The target was a DNA alkylation repair protein from Erysipelothrix.

Target sequence: MTYEETMEFLKTHASPSRRKSMIKQGAPETTLGVTLGPVRKLAKTMGINHELALQLWKSEVVDAQLLAVMLLDPKQISVVTAISMIGQAAYEPLQDDLMFRTLVAIPDYDLLKKELKADSRDAFQRAYWSMIVYEIGNDKMIDSARIEGILETVEAELVASPPQTQWMMNRALSEIGFRFSDYTQKCITIGETLGVYRDMKVAPGCTSAYAPAWIEAVVNRKRK

Starting minibinder sequence: VDYFLVEFYDSDDDDDYQTYMVDSVERFRLRVLDLDPSGFAEILLADGSTLTATNKDGKVVIS

A model of the two together, with the target as the first chain:
């Protein structure tokens, strides 16, 4: 499909009520409000199409960018392009799709990680910590020294971190706590000491992002 | 407005999940309708139980 055909497909699947919800979540006013079911089906039919994905990304329409992430060839993404994309992702679900589906798979992963670590802007530190969360869940060779290094950084920096960074650092703390049984109690104690999200108002019976609560809910999860 | 923590799995063969603090039932419902038929959402309850939501033929089904 051409860029113009793809944009027409997206427009025909747009919903005013979904557009309103996405804008409330921080999506820009150019948002169409497309449900992702039809988008995923289209992406599966097309397969990887890096040239079309770059065109869709450049449109700065969040719905087109969500599709673009599904069509990108990570092997063709430079660190410069990756950093530019991170800076343009204005919608939290798009930020997470970009990082967890695509940018963790680029050839220059280590260089991207180094560049993001050095960038003090909130969105870029959030992206750096997304790479750390990815490693916690997917690096089968992760060892105690690396986990303990991550936890030292969390202890030093979590409380003072800006909001987007704080969210992803707190997720890293929680994921260590529920993925590595040797660290469960340590992560709970760190969360209790630091107090981030302790007072988050949550629906009755639900779980907050407060790391001790998050860790305990996952560790005690009853699945059928 | 009360928040709740939700995990979304876009399909059942995907170990990667996305976590959100959701501030309305309608925003939750719209995100569930974005799942593949094999995908699901879990609301983590404080007692370790979960509510599971799926997209079944364009409808949100809770279990």
């Amino acid at each position: 499909m051409t860029y113009e055909e793809t944009m027409e497909f997206l427009k025909t699947h747009a919903s005013p009520s979904r557009r309103k919800s996405m804008i409330k979540q921080g999506a820009p006013e150019t948002t169409l409000g497309v449900t992702l079911g039809p988008v995923r089906k289209l992406a599966k039919t097309m397969g990887i199409n890096h040239e079309l994905a770059l065109q869709l990304w450049k449109s700065e329409v969040v719905d087109a960018q969500l599709l673009a992430v599904m069509l990108l060839d990570p092997k063709q993404i430079s660190v410069v392009t990756a950093i530019s994309m991170i800076g343009q992702a204005a919608y939290e679900p798009l930020q997470d799709d970009l990082m967890f589906r695509t940018l963790v798979a680029i050839p220059d992963y280590d260089l991207l990680k180094k560049e993001l670590k050095a960038d003090s802007r909130d969105a870029f530190q959030r992206a750096y910590w997304s790479m750390i969360v990815y490693e916690i869940g997917n690096d089968k060779m992760i060892d105690s020294a690396r986990i303990e290094g991550i936890l030292e950084t969390v202890e030093a920096e979590l409380v003072a971190s800006p909001p987007q960074t704080q969210w992803m650092m707190n997720r890293a703390l929680s994921e260590i706590g529920f993925r590595f049984s040797d660290y469960t109690q340590k992560c709970i104690t760190i969360g209790e000491t630091l107090g981030v999200y302790r007072d988050m108002k949550v629906a009755p019976g639900c779980t907050s992002a407060y790391a001790p609560a998050w860790i305990e809910a996952v560790v005690n999860r009853k699945r059928k | 407005v009360d928040y709740f923590l939700v995990e979304f799995y876009d399909s059942d063969d995907d170990d990667d999940y996305q976590t959100y603090m959701v501030d309305s039932v309608e925003r939750f419902r719209l995100r569930v309708l974005d799942l593949d038929p094999s995908g699901f959402a879990e609301i983590l309850l404080a007692d370790g139980s979960t509510l599971t939501a799926t997209n079944k033929d364009g409808k949100v089904v809770i279990s």

All structures and binding effects described here were predicted by computation, and none was measured.

The first variant put glutamate in place of Asp34 and glycine in place of Ala46 in the starting binder, the initial template. From the binder's helix, Asp34 formed a salt bridge with target Arg18, touched target Leu36 and hydrogen-bonded to its backbone, and used its own backbone to bond with target Arg40. The loop residue Ala46 made backbone hydrogen bonds to target Gly205 and Thr207. Predicted binding moved sharply downward. No reliable complex emerged, and the loss could not be assigned to either mutation.

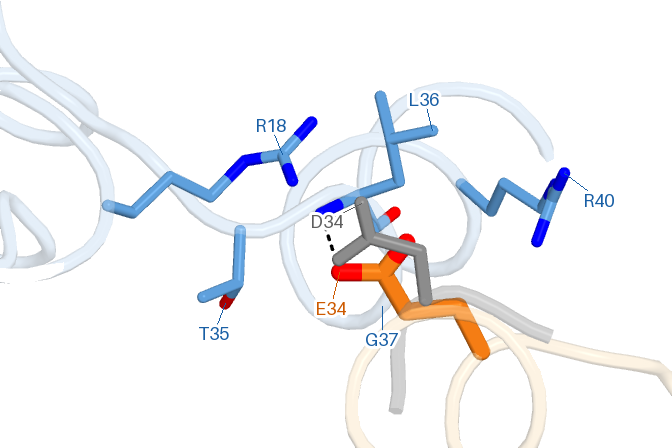
Glutamate (orange) in place of Asp34 (gray), with target Arg18, Leu36 and Arg40 (blue). Each close-up shows one of several predicted models, with close polar atoms joined by dashes; the text follows the consensus of the predictions, so the two can differ.

Next came glutamine in place of Glu42, which reached from the binder's third strand to form salt bridges with target Arg221 and Arg223. For this variant, computed binding remained about the same, and the template was kept. Glutamine hydrogen-bonded to target Arg221, which suggested that a neutral polar group could stand in for the charge.

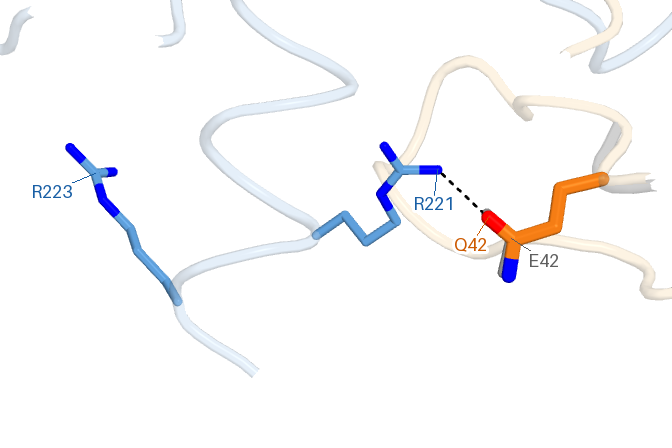
Glutamine in place of Glu42, with target Arg221 and Arg223.

Glutamate in place of Asp34, the binder's link to target Arg18, Leu36 and Arg40, was then tried alone. Adding this mutation was predicted to weaken binding, and the binder could not be placed with confidence. Since the charge was conserved, the extra methylene probably carried the carboxylate out of position.

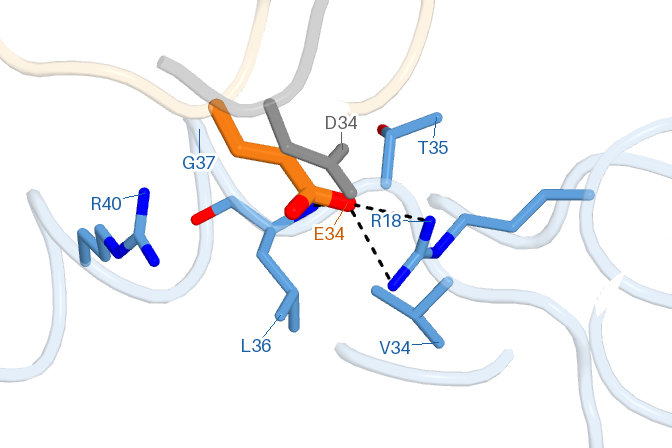
Glutamate in place of Asp34, with target Arg18, Thr35, Leu36 and Arg40.

Lysine in place of Leu5 altered the binder's first strand, where leucine lay against target Thr207, Ser208 and Trp214 and shared a backbone hydrogen bond with that threonine. This variant was modelled as a weaker binder than the template. Its pose was uncertain, but a charged amine would plausibly be costly to bury where leucine had been.

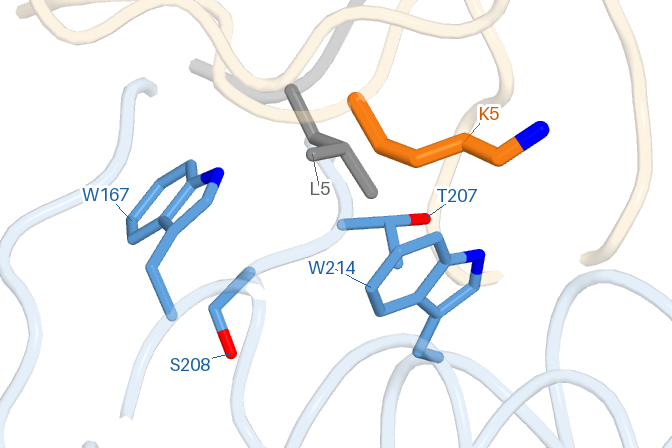
Lysine in place of Leu5, with target Thr207, Ser208 and Trp214.

Another variant carried isoleucine in place of Leu30 and glycine in place of Asp34. Both helix residues had engaged target Arg18, the former through its backbone and the latter through its carboxylate. The variant was expected to bind less strongly, and it gave no dependable pose. Glycine removed the acid and may have loosened the helix, although isoleucine could also have contributed.

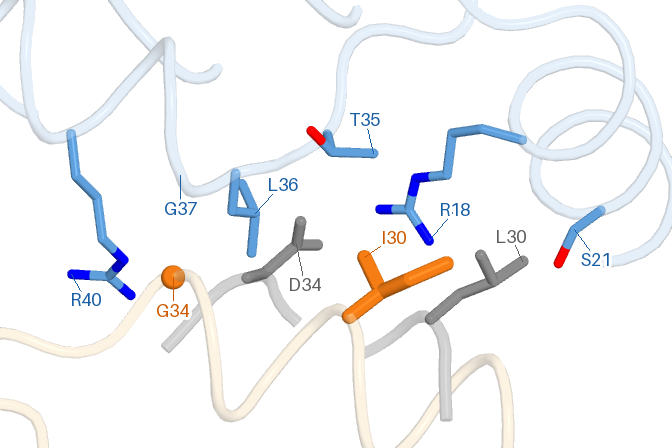
Isoleucine in place of Leu30 and glycine in place of Asp34, with target Arg18, Ser21, Leu36 and Arg40.

Asparagine in place of Asp34 exchanged the acid facing target Arg18 for an amide of similar size. The predicted direction of binding was steeply downward. No trustworthy contacts were available, but the result with glutamate and this one together implied that the site needed both aspartate's length and its charge.

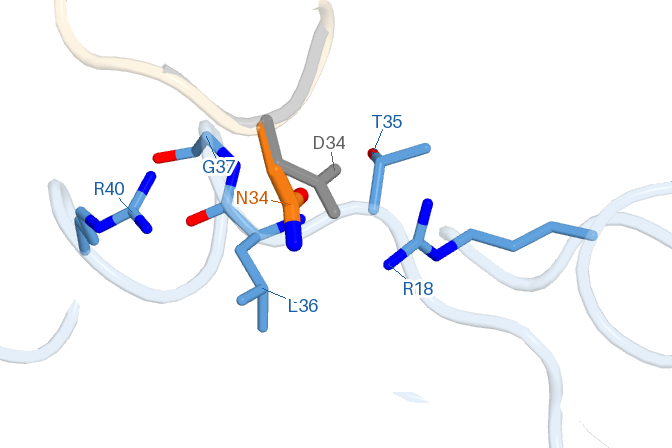
Asparagine in place of Asp34, laid onto the template's pose, with target Arg18, Leu36 and Arg40.

Alanine in place of Leu44 came with glutamate in place of Asp47. On the binder's third strand, Leu44 touched target Ala217 and made backbone hydrogen bonds to target Thr207, while the loop residue Asp47 only grazed target Lys222. For this variant, modelled binding deteriorated greatly, leaving no credible complex. Lost leucine packing seemed the likelier cause, though neither mutation was tested alone.

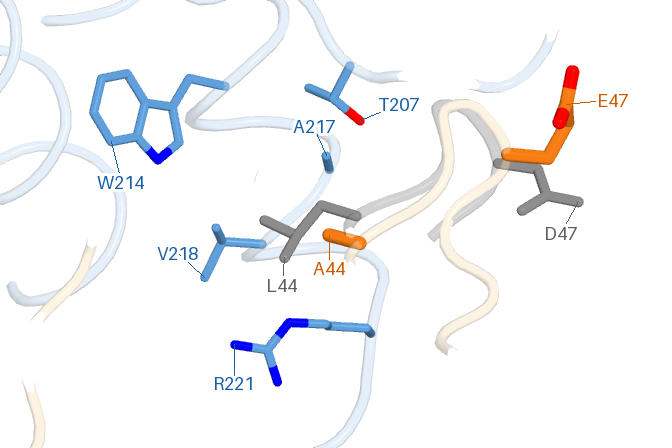
Alanine in place of Leu44 and glutamate in place of Asp47, with target Thr207, Ala217 and Arg221.

The binder next received glutamate in place of Asp10 and aspartate in place of Leu30. Asp10, in a loop, formed salt bridges with target Arg40 and Arg101, and the backbone of Leu30 bonded to target Arg18. Adding the pair was predicted to tighten binding, and this variant became the template. Glu10 kept both salt bridges, while Asp30 retained the backbone bond, rested against target Arg18 and hydrogen-bonded to target Ser21. That polar contact may have helped, but the mutations' contributions were not separated.

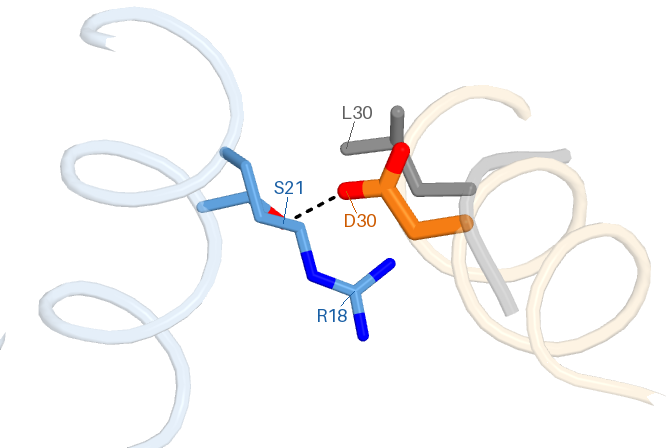
Aspartate in place of Leu30, with target Arg18 and Ser21.

Glutamine in place of Leu5 was combined with glutamate in place of Asp34. In the new template, Leu5 touched target Thr207 and Trp214, and Asp34 still paired with target Arg18. The variant was computed to be a much weaker binder than the template and had no well-defined pose. Glutamate had already been unfavorable alone, and a polar amide beside the tryptophan may have added to the cost.

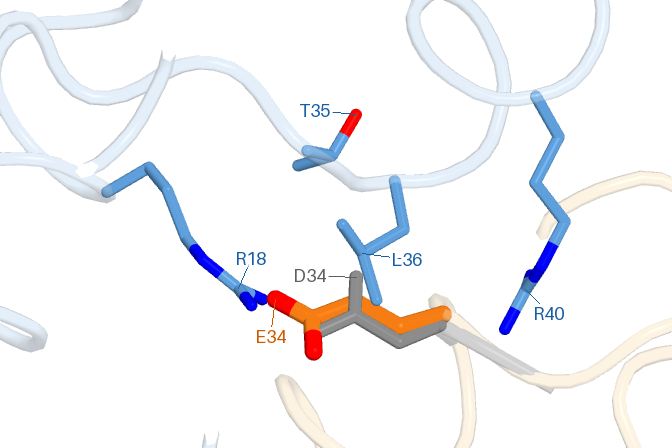
Glutamate in place of Asp34, laid onto the template's pose, with target Arg18, Leu36 and Arg40.

Phenylalanine in place of Glu7 changed a first-strand residue that formed a salt bridge with target Arg221. This variant was predicted to bind far less strongly. Losing the ion pair or accommodating the ring may have been costly in this template, but without a reliable structure the cause remained open.

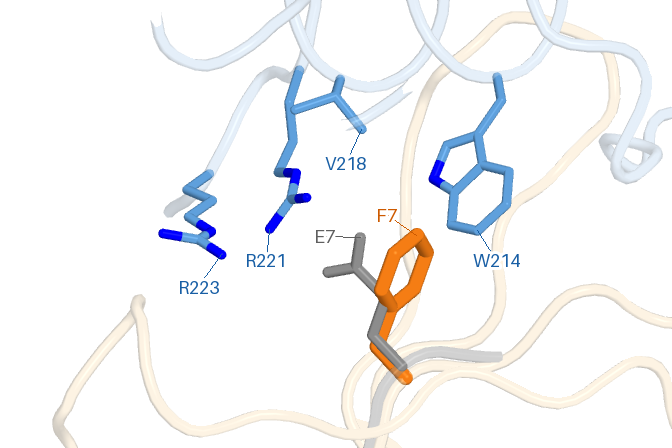
Phenylalanine in place of Glu7, laid onto the template's pose, with target Trp214, Val218 and Arg221.

Alanine in place of Leu5 shortened the binder side chain lying against target Thr207 and Trp214. Expected binding dropped steeply, and no convincing complex was found. A methyl group was probably too small to cover the surface that leucine had buried.

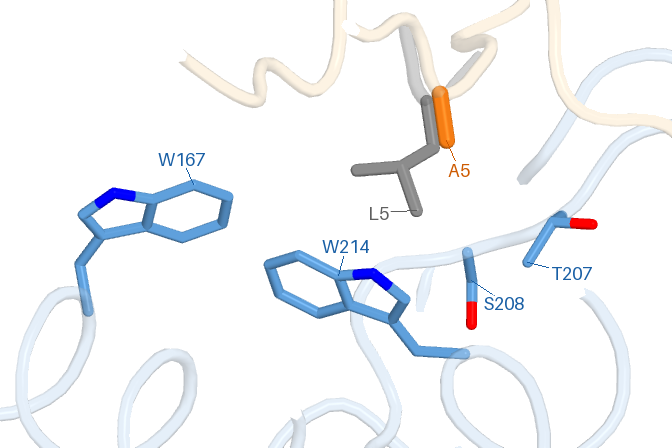
Alanine in place of Leu5, laid onto the template's pose, with target Trp167, Thr207 and Trp214.

On the binder's second strand, valine was put in place of Thr19, which touched target Trp214. For this variant, predicted binding improved greatly, and it became the template. Val19 kept the tryptophan contact and also met target Arg171. Elsewhere, binder Arg31 reached target Pro93, and binder Asp36 lost a salt bridge with target Arg40. Exchanging a hydroxyl for a methyl preserved the branched shape that suits a strand and probably made burial beside the aromatic ring easier.

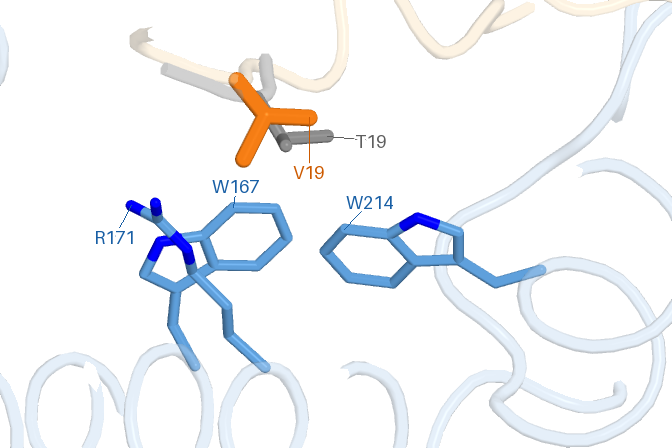
Valine in place of Thr19, with target Trp167, Arg171 and Trp214.

Threonine in place of Leu5 was paired with phenylalanine in place of Leu45. Leu5 contacted target Thr207, Ser208 and Trp214, and Leu45, on the third strand, touched target Cys206. Adding these mutations was expected to make binding much weaker. Thr5 gained a hydrogen bond to the backbone of target Thr207 but lost leucine's packing, whereas Phe45 covered target Gly205 and Cys206. Given the earlier mutations at binder position 5, the lost packing was the likelier cause.

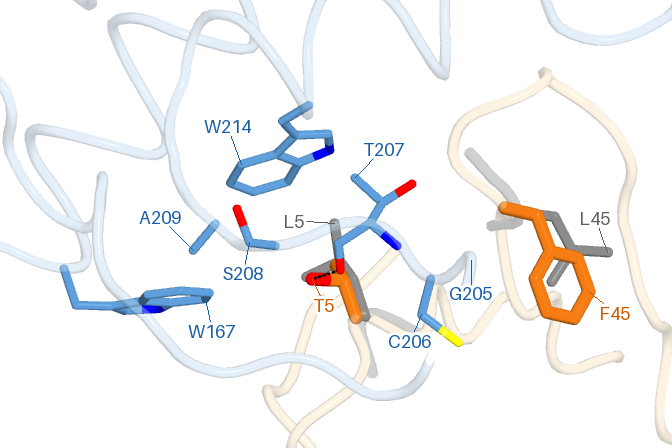
Threonine in place of Leu5 and phenylalanine in place of Leu45, with target Gly205, Cys206, Thr207 and Trp214.

Isoleucine in place of Val1 accompanied glutamate in place of Asp34. The binder's terminal valine only brushed target Lys201, while Asp34 held target Arg18, Leu36 and Arg40. This variant was a weaker predicted binder than the template. Ile1 remained peripheral. Glu34 touched target Arg18, Thr35 and Leu36 but made none of aspartate's polar bonds, and binder Asp30 also lost hold of that arginine. This supported the idea that glutamate was too long for the site.

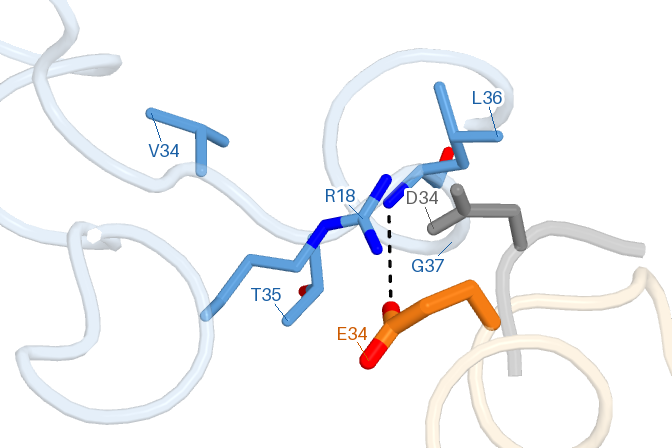
Glutamate in place of Asp34, with target Arg18, Thr35 and Leu36.

Glutamate in place of Asp30 was then joined by phenylalanine in place of Leu45. Asp30 engaged target Arg18 and Ser21, and Leu45 lay against target Cys206. The variant was computed to bind more strongly and became the template. Glu30 preserved aspartate's contacts, Phe45 extended onto target Gly205, and binder Arg27 gained a hydrogen bond to target Tyr91. Broader coverage of the target loop, the longer acid's reach, or both could have accounted for the gain.

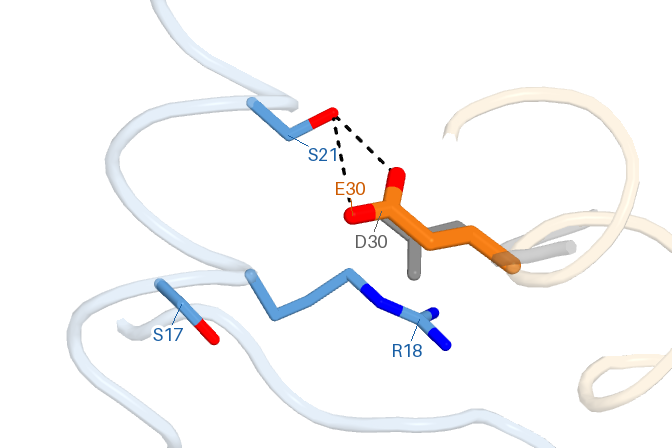
Glutamate in place of Asp30, with target Ser17, Arg18 and Ser21.

Leucine in place of Glu10 and valine in place of Asp36 changed two acids in the binder's loops. Glu10 paired with target Arg40 and Arg101 but lay near the like-charged target Asp97, and Asp36 paired with target Lys44. Predicted binding showed no clear shift, so the template stayed. Leu10 made little contact, while Val36 rested against target Arg40, Lys41 and Lys44. New packing and relief of repulsion may have offset the lost salt bridges.

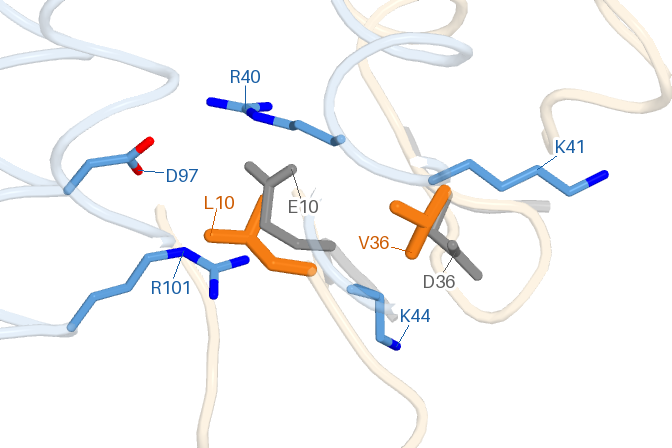
Leucine in place of Glu10 and valine in place of Asp36, with target Arg40, Lys44, Asp97 and Arg101.

Phenylalanine in place of Glu7 was tried on this template too, where the glutamate still paired with target Arg221. For this variant, modelled binding was essentially unchanged, and the mutation was not kept. Phe7 lay against target Trp214, while binder Asp14 and Asp15 gained salt bridges with target Arg223 and Arg179, respectively. These may have compensated for the missing ion pair, although the contacts did not explain why the earlier template had responded so differently.

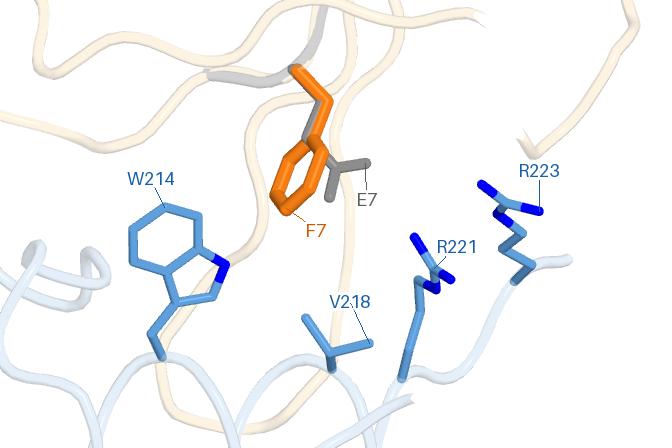
Phenylalanine in place of Glu7, with target Trp214, Arg221 and Arg223.

The best design overall carried glutamate in place of both Asp10 and Leu30, valine in place of Thr19 and phenylalanine in place of Leu45. It was predicted to bind far better than the starting binder, in a confidently modelled complex.

Final sequence: VDYFLVEFYESDDDDDYQVYMVDSVERFRERVLDLDPSGFAEILFADGSTLTATNKDGKVVIS

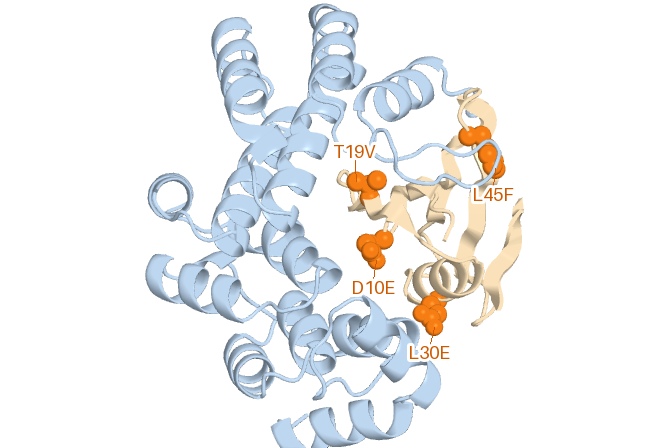
The final complex, with the target pale blue, the binder pale orange and the side chains that differ from the start as orange spheres.

Taken together, the predictions favored a binder with nonpolar side chains against target Trp214 and a precisely placed acid at target Arg18. The tryptophan was best served by leucine at binder position 5 and valine at 19, the only mutation to give a gain by itself. The arginine called for aspartate at binder position 34. Smaller, polar or charged residues at 5, and a longer or neutral residue at 34, were the changes to avoid.

Less certainly, because the mutations came in pairs, the predictions favored glutamate at binder position 30 beside target Arg18 and Ser21, phenylalanine at 45 over target Gly205 and Cys206, and retention of binder Leu44 and Ala46. The salt bridges from binder positions 10, 36 and 42 could be traded for other contacts with little predicted effect, whereas the cost of replacing binder Glu7 depended on the surrounding design.